# Fitting a nanobody to an alkaline-shock protein

How can a binder cover greasy side chains while satisfying the polar groups beside them? This site on a bacterial alkaline-shock protein poses that problem: its helices mix leucine, isoleucine and methionine with glutamate, asparagine and threonine. Burying hydrocarbon is generally favorable, but stripping water from a polar group is costly unless a new partner takes its place.

Target sequence: MENNNFGQVKISNDVIATIAGLAAIEVEGVGTTSTFTDKLLKNNGVKIQIEEDEVILDVMIIIDYGISIPDIAFKVQENVKNTVETMTGLKVSQVNIHVQGINFKKEKVDKAEAK

Starting nanobody: QVQLVESGGGPVEAGGSLRLSCAASGRTADIRMTAWFRQAPGKEREFLSVLFWRKGSTSIADSVKGRFTMSRDPAKITVYLQMNGLKPEDTAVYYCAALGPESLSGSDSDINRYDWGQGTQVTVSS

A model of the two together, with the target as the first chain:
Amino acid sequence: MENNNFGQVKISNDVIATIAGLAAIEVEGVGTTSTFTDKLLKNNGVKIQIEEDEVILDVMIIIDYGISIPDIAFKVQENVKNTVETMTGLKVSQVNIHVQGINFKKEKVDKAEAK
Amino acid sequence: QVQLVESGGGPVEAGGSLRLSCAASGRTADIRMTAWFRQAPGKEREFLSVLFWRKGSTSIADSVKGRFTMSRDPAKITVYLQMNGLKPEDTAVYYCAALGPESLSGSDSDINRYDWGQGTQVTVSS
């Protein structure tokens, strides 16, 4: 029984995990290249469990060079928790952050795009 | 307040294609993400895809992966849903929805903080 129905919309657990992954990469200093997304084939590197109406998320991220890991991990936890709770109405009890590596290409991609 | 207008729906034969558009206006700077949903008669709204505006990242629901793709035009604050290989079961009203950071200014009872468009009908005949 999926516990992700909050009235007028149906969002599966896999979709919630995918959205959590996108929320994670929204944070400045977390990898933003398509290479990061491509390497995390399932749910953008997020695993979801729901226990007794609480959501537990395990989030795999790549950090830009020169970024404080504790600072960025906290920002990712905050943004993921806020996004998932806002979208689903479910309570997020844990957002566990797993730093997989360092992304040196972040700086080069930003300069090349010239946005 | 963000206003969303879907367009591009209509009748189509099975196997055909449609491209839906969702144009945003109003306080568009508040939009963090735009998503596509659909609702068949008597069913709940079903998530199809999402785009995060800051980096252009997208995801597509497994049920339509390989047939539907999402894209954007950031200059027009517009997202698109390209639908290929349409089947009668794709018949539904298709909605776009936007979510911004201001969703929690009220009580927790405001958790349905999406700004919804009015929808566009897609009807796939066999």
């Amino acid at each position: 029984m999926e516990n992700n129905n909050f009235g007028q919309v149906k969002i599966s657990n896999d979709v919630i995990a995918t959205i959590a992954g996108l929320a994670a990469i929204e944070v400045e200093g977390v990898g933003t290249t398509s290479t990061f997304t491509d390497k995390l084939l399932k749910n953008n590197g997020v695993k979801i469990q729901i226990e007794e109406d609480e959501v537990i998320l395990d989030v795999m991220i790549i950090i830009d060079y020169g970024i404080s890991i504790p600072d960025i991990a906290f920002k990712v936890q905050e943004n993921v928790k806020n996004t998932v709770e806002t979208m689903t109405g479910l309570k997020v009890s844990q957002v566990n952050i797993h730093v997989q590596g360092i992304n040196f290409k972040k700086e080069k991609v930003d300069k090349a795009e010239a946005k | 307040q963000v206003q969303l207008v879907e367009s591009g729906g209509g009748p189509v034969e099975a196997g055909g294609s449609l491209r839906l558009s969702c144009a945003a206006s109003g306080r568009t700077a508040d939009i963090r993400m735009t998503a596509w949903f659909r609702q068949a008669p008597g069913k709940e709204r079903e998530f199809l895809s999402v785009l995060f505006w800051r980096k252009g990242s997208t995801s597509i629901a497994d049920s339509v992966k390989g047939r539907f793709t999402m894209s954007r035009d950031p200059a027009k604050i517009t997202v698109y849903l390209q639908m290929n290989g349409l089947k009668p079961e794709d018949t539904a009203v298709y909605y776009c929805a936007a979510l911004g950071p201001e969703s929690l200014s009220g009580s927790d009872s405001d958790i349905n903080r999406y700004d919804w468009g009015q929808g566009t009908q897609v009807t796939v005949s066999s």

All structures and effects here come from a predictive model, and real binding may differ. Numbering is sequential along each chain and follows no antibody scheme. Each candidate makes swaps in the parent sequence, meaning the best nanobody so far.

## 1. Positions 32, 50 and 57

Would a candidate with Arg32→Trp, Val50→Pro and Ser57→Ala be predicted to bind better or worse than the parent sequence?

Result: Far worse, with no reliable placement on the target. Arg32, in CDR1, forms a salt bridge with target Glu26 and hydrogen bonds to target Asn79 and Thr83, a network tryptophan cannot reproduce. Val50 and Ser57 only graze the target, but proline could distort CDR2, so the cause is not isolated.

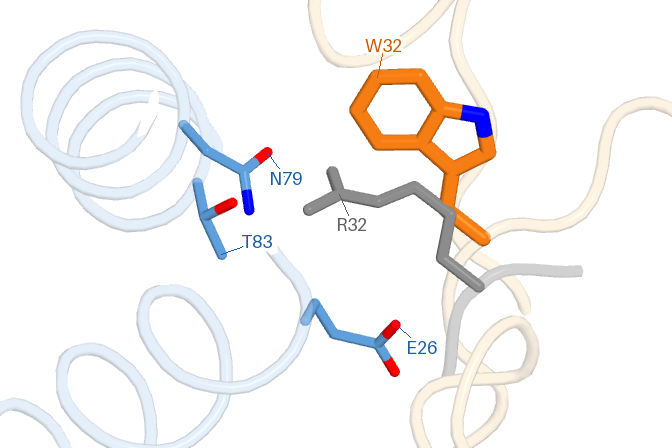
Arg32→Trp beside Glu26, Asn79 and Thr83, with the old side chain gray, the new one orange and target residues blue. Here and below, any dashes link polar atoms that lie close in one sampled model; the text follows the consensus of the predictions, so the two can differ.

## 2. Positions 59, 103 and 111

Do Ser59→Gln, Ser103→Thr and Ile111→Leu hurt predicted binding?

Result: Yes, and the docking becomes uncertain. In the parent sequence, Ser59 of CDR2 rests against target Leu22, while Ser103 and Ile111 of CDR3 brush target Thr86. Glutamine may be too long for its spot, though any of the swaps could be responsible.

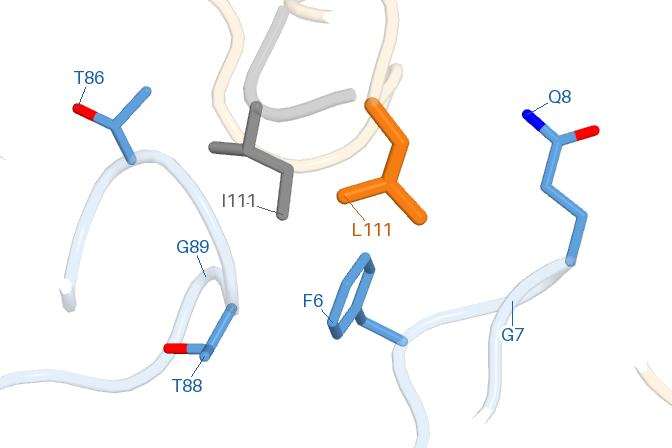
Ile111→Leu overlaid on the parent's pose, near target Gln8, Thr86 and Thr88.

## 3. Positions 33, 55 and 112

With Met33→Ile, Lys55→Gly and Asn112→Asp, does expected binding retain, exceed or fall short of the parent's level?

Result: It falls short, and the model finds no dependable pose. In the parent sequence, Met33 lies against target Met87, and Lys55 hydrogen-bonds to the backbone of target Ile25 and Val30. Asn112 has no lasting contact. Removing the lysine side chain is a plausible but unproven cause.

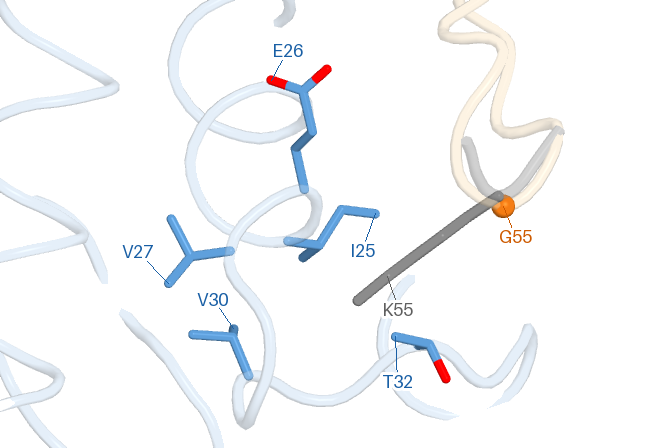
Lys55→Gly overlaid on the parent's pose, near target Ile25, Glu26 and Val30.

## 4. Positions 57, 102 and 114

If the parent sequence acquires Ser57→Lys, Glu102→Gly and Tyr114→Leu, which way does predicted binding move?

Result: Sharply upward, making this the new parent sequence. In CDR3, Tyr114 packs against target Met87, whereas Leu114 reaches Thr86 as well, perhaps because it nestles better against the helix. Lys57 only skims the target, and position 102 makes no steady contact either way.

The nanobody also shifts. Its Phe47 gains target Ile11 and its Leu104 gains target Val27 and Asn79, while its Arg45 loses a backbone hydrogen bond to target Gln8. No single swap can claim the credit.

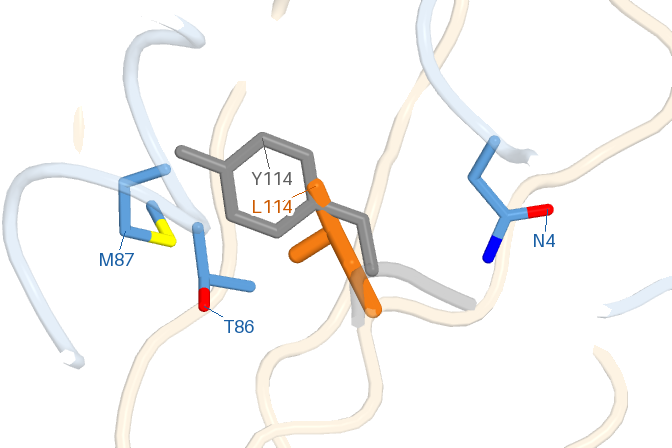
Tyr114→Leu near target Thr86 and Met87, with the old binder overlaid on the new pose.

## 5. Positions 54 and 57

Would Arg54→Phe with Lys57→Ser give better or worse modelled binding?

Result: Worse. Arg54, in CDR2, hydrogen-bonds to the backbone of target Ile25. Phenylalanine has no side-chain donor and finds no steady contact, which may explain the decline. Position 57 merely trades a glancing touch on target Leu22 for one on Leu41.

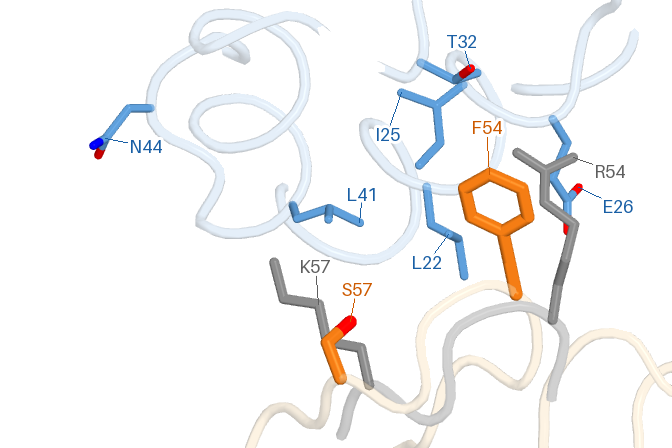
Arg54→Phe and Lys57→Ser near target Leu22, Ile25, Glu26 and Leu41.

## 6. Positions 32 and 114

Are Arg32→Gly and Leu114→Ile expected to hurt binding?

Result: Yes, severely, and no trustworthy pose emerges. Glycine has nothing to offer target Glu26, Asn79 and Thr83, the partners of Arg32. Isoleucine branches closer to the backbone than leucine and may also fit less well against target Thr86 and Met87.

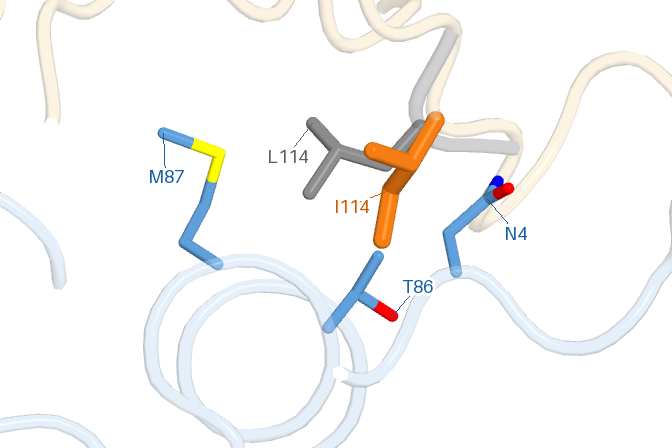
Leu114→Ile overlaid on the parent's pose, beside target Thr86 and Met87.

## 7. Positions 32, 54 and 55

Does a candidate with Arg32→Thr, Arg54→Lys and Lys55→Tyr retain, exceed or fall short of the parent's predicted binding?

Result: It falls far short. The binder's new threonine touches target Glu26 but loses the salt bridge and hydrogen bonds. Lys54 keeps a positive charge yet misses the backbone of target Ile25. Tyr55 adds packing on target Ile25 and Thr32, apparently too little to compensate, and CDR3 loses contacts with target Val27 and Met87.

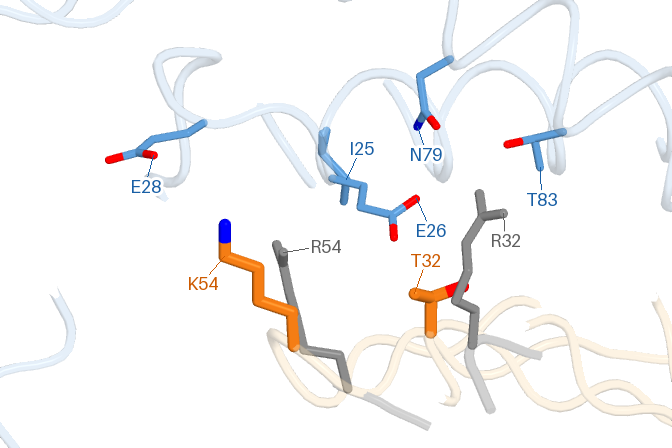
Arg32→Thr and Arg54→Lys near target Ile25, Glu26, Asn79 and Thr83.

## 8. Position 99

Suppose the parent sequence acquires Leu99→Phe. Which way does computed binding move?

Result: Steeply downward, leaving no credible pose. Leu99, in CDR3, sits against target Thr86 and Met87. Phenylalanine is also hydrophobic, so its larger, rigid ring is the likely problem.

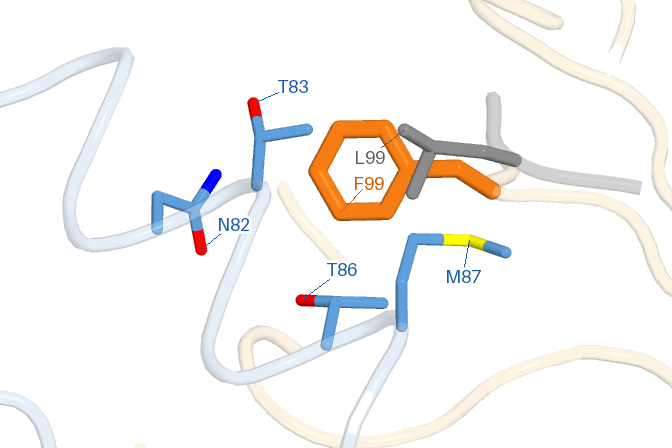
Leu99→Phe beside target Asn82, Thr83, Thr86 and Met87.

## 9. Position 59

Would the Ser59→Thr candidate be predicted to bind better or worse?

Result: Better, and it becomes the parent sequence. Both residues lie against target Thr18, so a new partner does not explain the gain. Threonine keeps the hydroxyl and adds a methyl group, which may fill the space more snugly or steady the binder's strand.

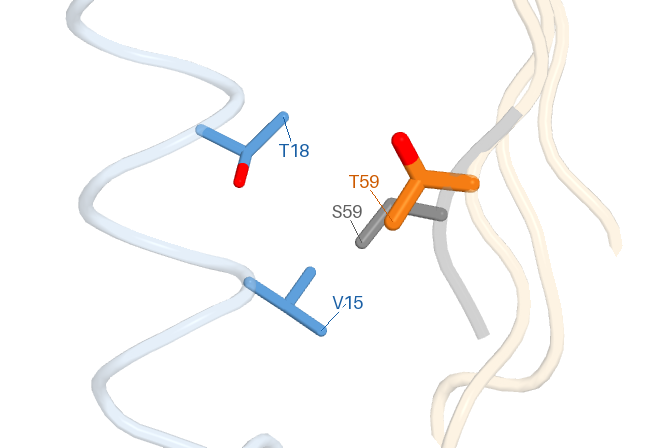
Ser59→Thr beside target Val15 and Thr18.

## 10. Position 99

Does Leu99→Ile hurt modelled binding?

Result: Yes. Isoleucine still meets target Thr86 and Met87, but its surroundings change. The binder's Phe47 and Val50 gain hydrophobic contacts, while its Arg54 loses the hydrogen bond to target Ile25 and its Leu104 leaves target Glu26 and Val27. Together with the phenylalanine result, this suggests that leucine's particular shape matters here.

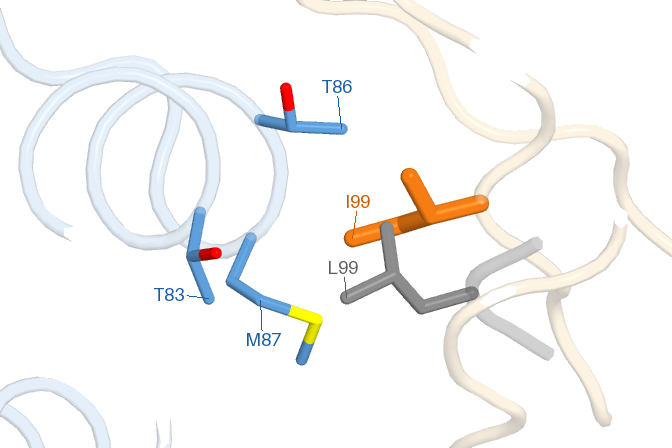
Leu99→Ile beside target Thr83, Thr86 and Met87.

## 11. Positions 34 and 102

With Thr34→Met and Gly102→Glu, does expected binding match, exceed or fall short of the parent's?

Result: It falls short. Neither position has steady target contact before or after, so the effect is presumably indirect, perhaps through loop shape. The binder's Asn112 gains hydrogen bonding to target Asn82, but its Arg54 lets go of target Ile25 and its Leu104 leaves target Glu26.

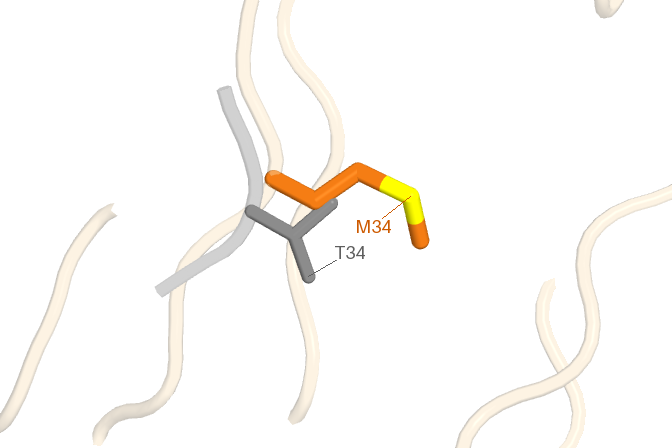
Thr34→Met, with no target residue close enough to draw.

## 12. Positions 59, 103 and 104

If Thr59→Ser, Ser103→Trp and Leu104→Phe are introduced, where does predicted binding go?

Result: Downward. Trp103 packs against target Lys75 and Glu78, charged partners that may poorly reward a large ring. Phe104 keeps leucine's contacts with target Glu26 and Asn79 but loses Val27. Ser59 still meets target Thr18, yet it undoes a favorable swap, so the aromatics cannot take all the blame.

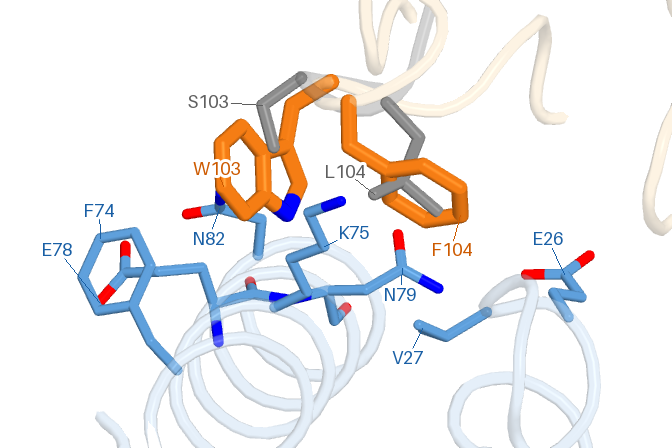
Leu104→Phe and Ser103→Trp near target Glu26, Val27, Lys75, Glu78 and Asn79.

## 13. Positions 33 and 110

Would Met33→Ala with Asp110→Gly be expected to bind better or worse?

Result: Better, and this becomes the parent sequence. Ala33 gives up methionine's packing on target Ile19, Leu22 and Thr83. Gly110 lightly touches target Glu85, Thr86 and Gly89, where aspartate had no steady contact.

The pose shifts: the binder's Arg32 adds a hydrogen bond to target Asn82, and its Phe37 and Phe47 reach target Met87 and Ile19 respectively, although Leu99 and Leu104 lose contacts. Less bulk may allow reseating, or removing a negative charge near target Glu85 may help.

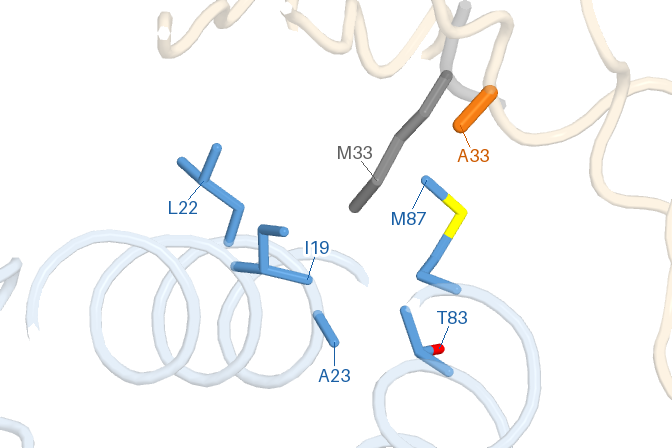
Met33→Ala near target Ile19, Leu22, Thr83 and Met87.

## 14. Positions 52, 55 and 111

Do Phe52→Tyr, Lys55→Tyr and Ile111→Ser hurt computed binding?

Result: Yes, greatly. Phe52 spans target Leu22, Glu26 and Thr83, but in the shifted pose tyrosine keeps only Leu22. Tyr55 exchanges a hydrogen bond to the backbone of target Ile25 for packing on Ile25, Thr37 and Leu41. Small, polar Ser111 loses isoleucine's hold on target Val9 and Thr88. Each change could contribute.

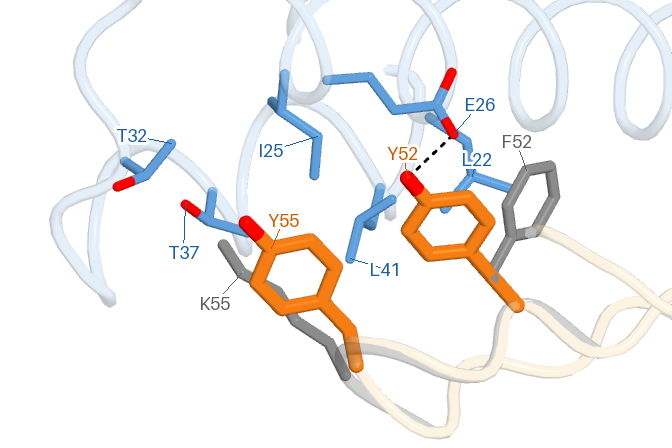
Phe52→Tyr and Lys55→Tyr near target Leu22, Ile25, Glu26 and Leu41, with the old binder overlaid on the new pose.

## 15. Position 52

Does Phe52→Gly retain, exceed or fall short of the parent's predicted binding?

Result: It falls far short, with no convincing pose. Glycine removes the ring covering target Leu22, Glu26 and Thr83 and may loosen CDR2. This lone swap marks Phe52 as important.

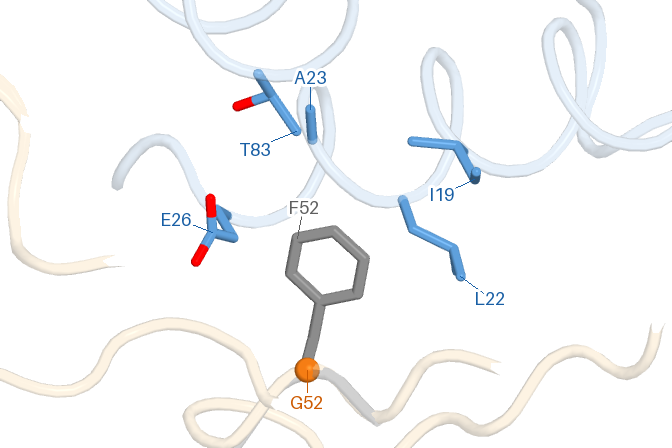
Phe52→Gly overlaid on the parent's pose, near target Leu22, Glu26 and Thr83.

## What this target wants

The best design is candidate 13, which carries Met33→Ala, Ser57→Lys, Ser59→Thr, Glu102→Gly, Asp110→Gly and Tyr114→Leu. It has a confidently modelled interface and is predicted to bind far better than the start.

Final nanobody: QVQLVESGGGPVEAGGSLRLSCAASGRTADIRATAWFRQAPGKEREFLSVLFWRKGKTTIADSVKGRFTMSRDPAKITVYLQMNGLKPEDTAVYYCAALGPGSLSGSDSGINRLDWGQGTQVTVSS

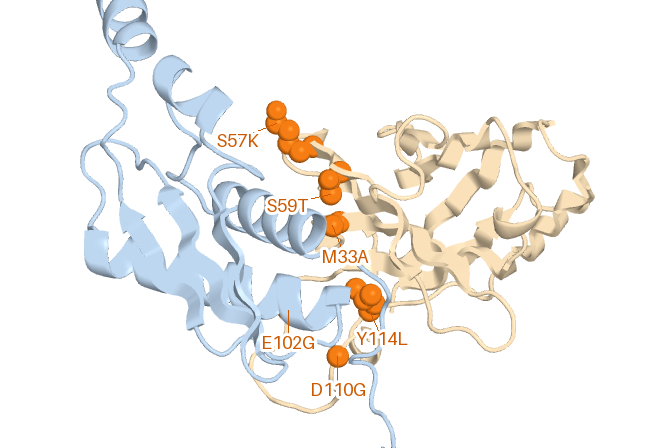
The final complex, with the target pale blue, the binder pale orange and side chains that differ from the start as orange spheres.

The predictions favor well-fitted hydrophobic side chains. Binder Phe52 covers target Leu22, Leu99 and Leu114 lie against the helix bearing target Thr86 and Met87, and Ile111 meets target Val9 and Thr88. Framework Phe37 and Phe47 also cover target Met87, while Arg45 and Phe47 pair their backbones with target Lys10, though these framework positions go untested.

For the polar groups, the predictions favor positively charged hydrogen-bond donors. Binder Arg32 engages target Glu26, Asn79, Asn82 and Thr83, Arg54 pairs with target Glu28, and Lys55 reaches the backbone of target Ile25. Every candidate replacing one of them fares worse, although always with accompanying swaps.

Threonine is preferred to serine at binder position 59, and the small residues at 33, 102 and 110 belong to favorable combinations. The clearest things to avoid are removing the ring at 52 and replacing Leu99 with phenylalanine or isoleucine. Extra packing alone is a poor guide, since several candidates gain it while their predicted binding falls.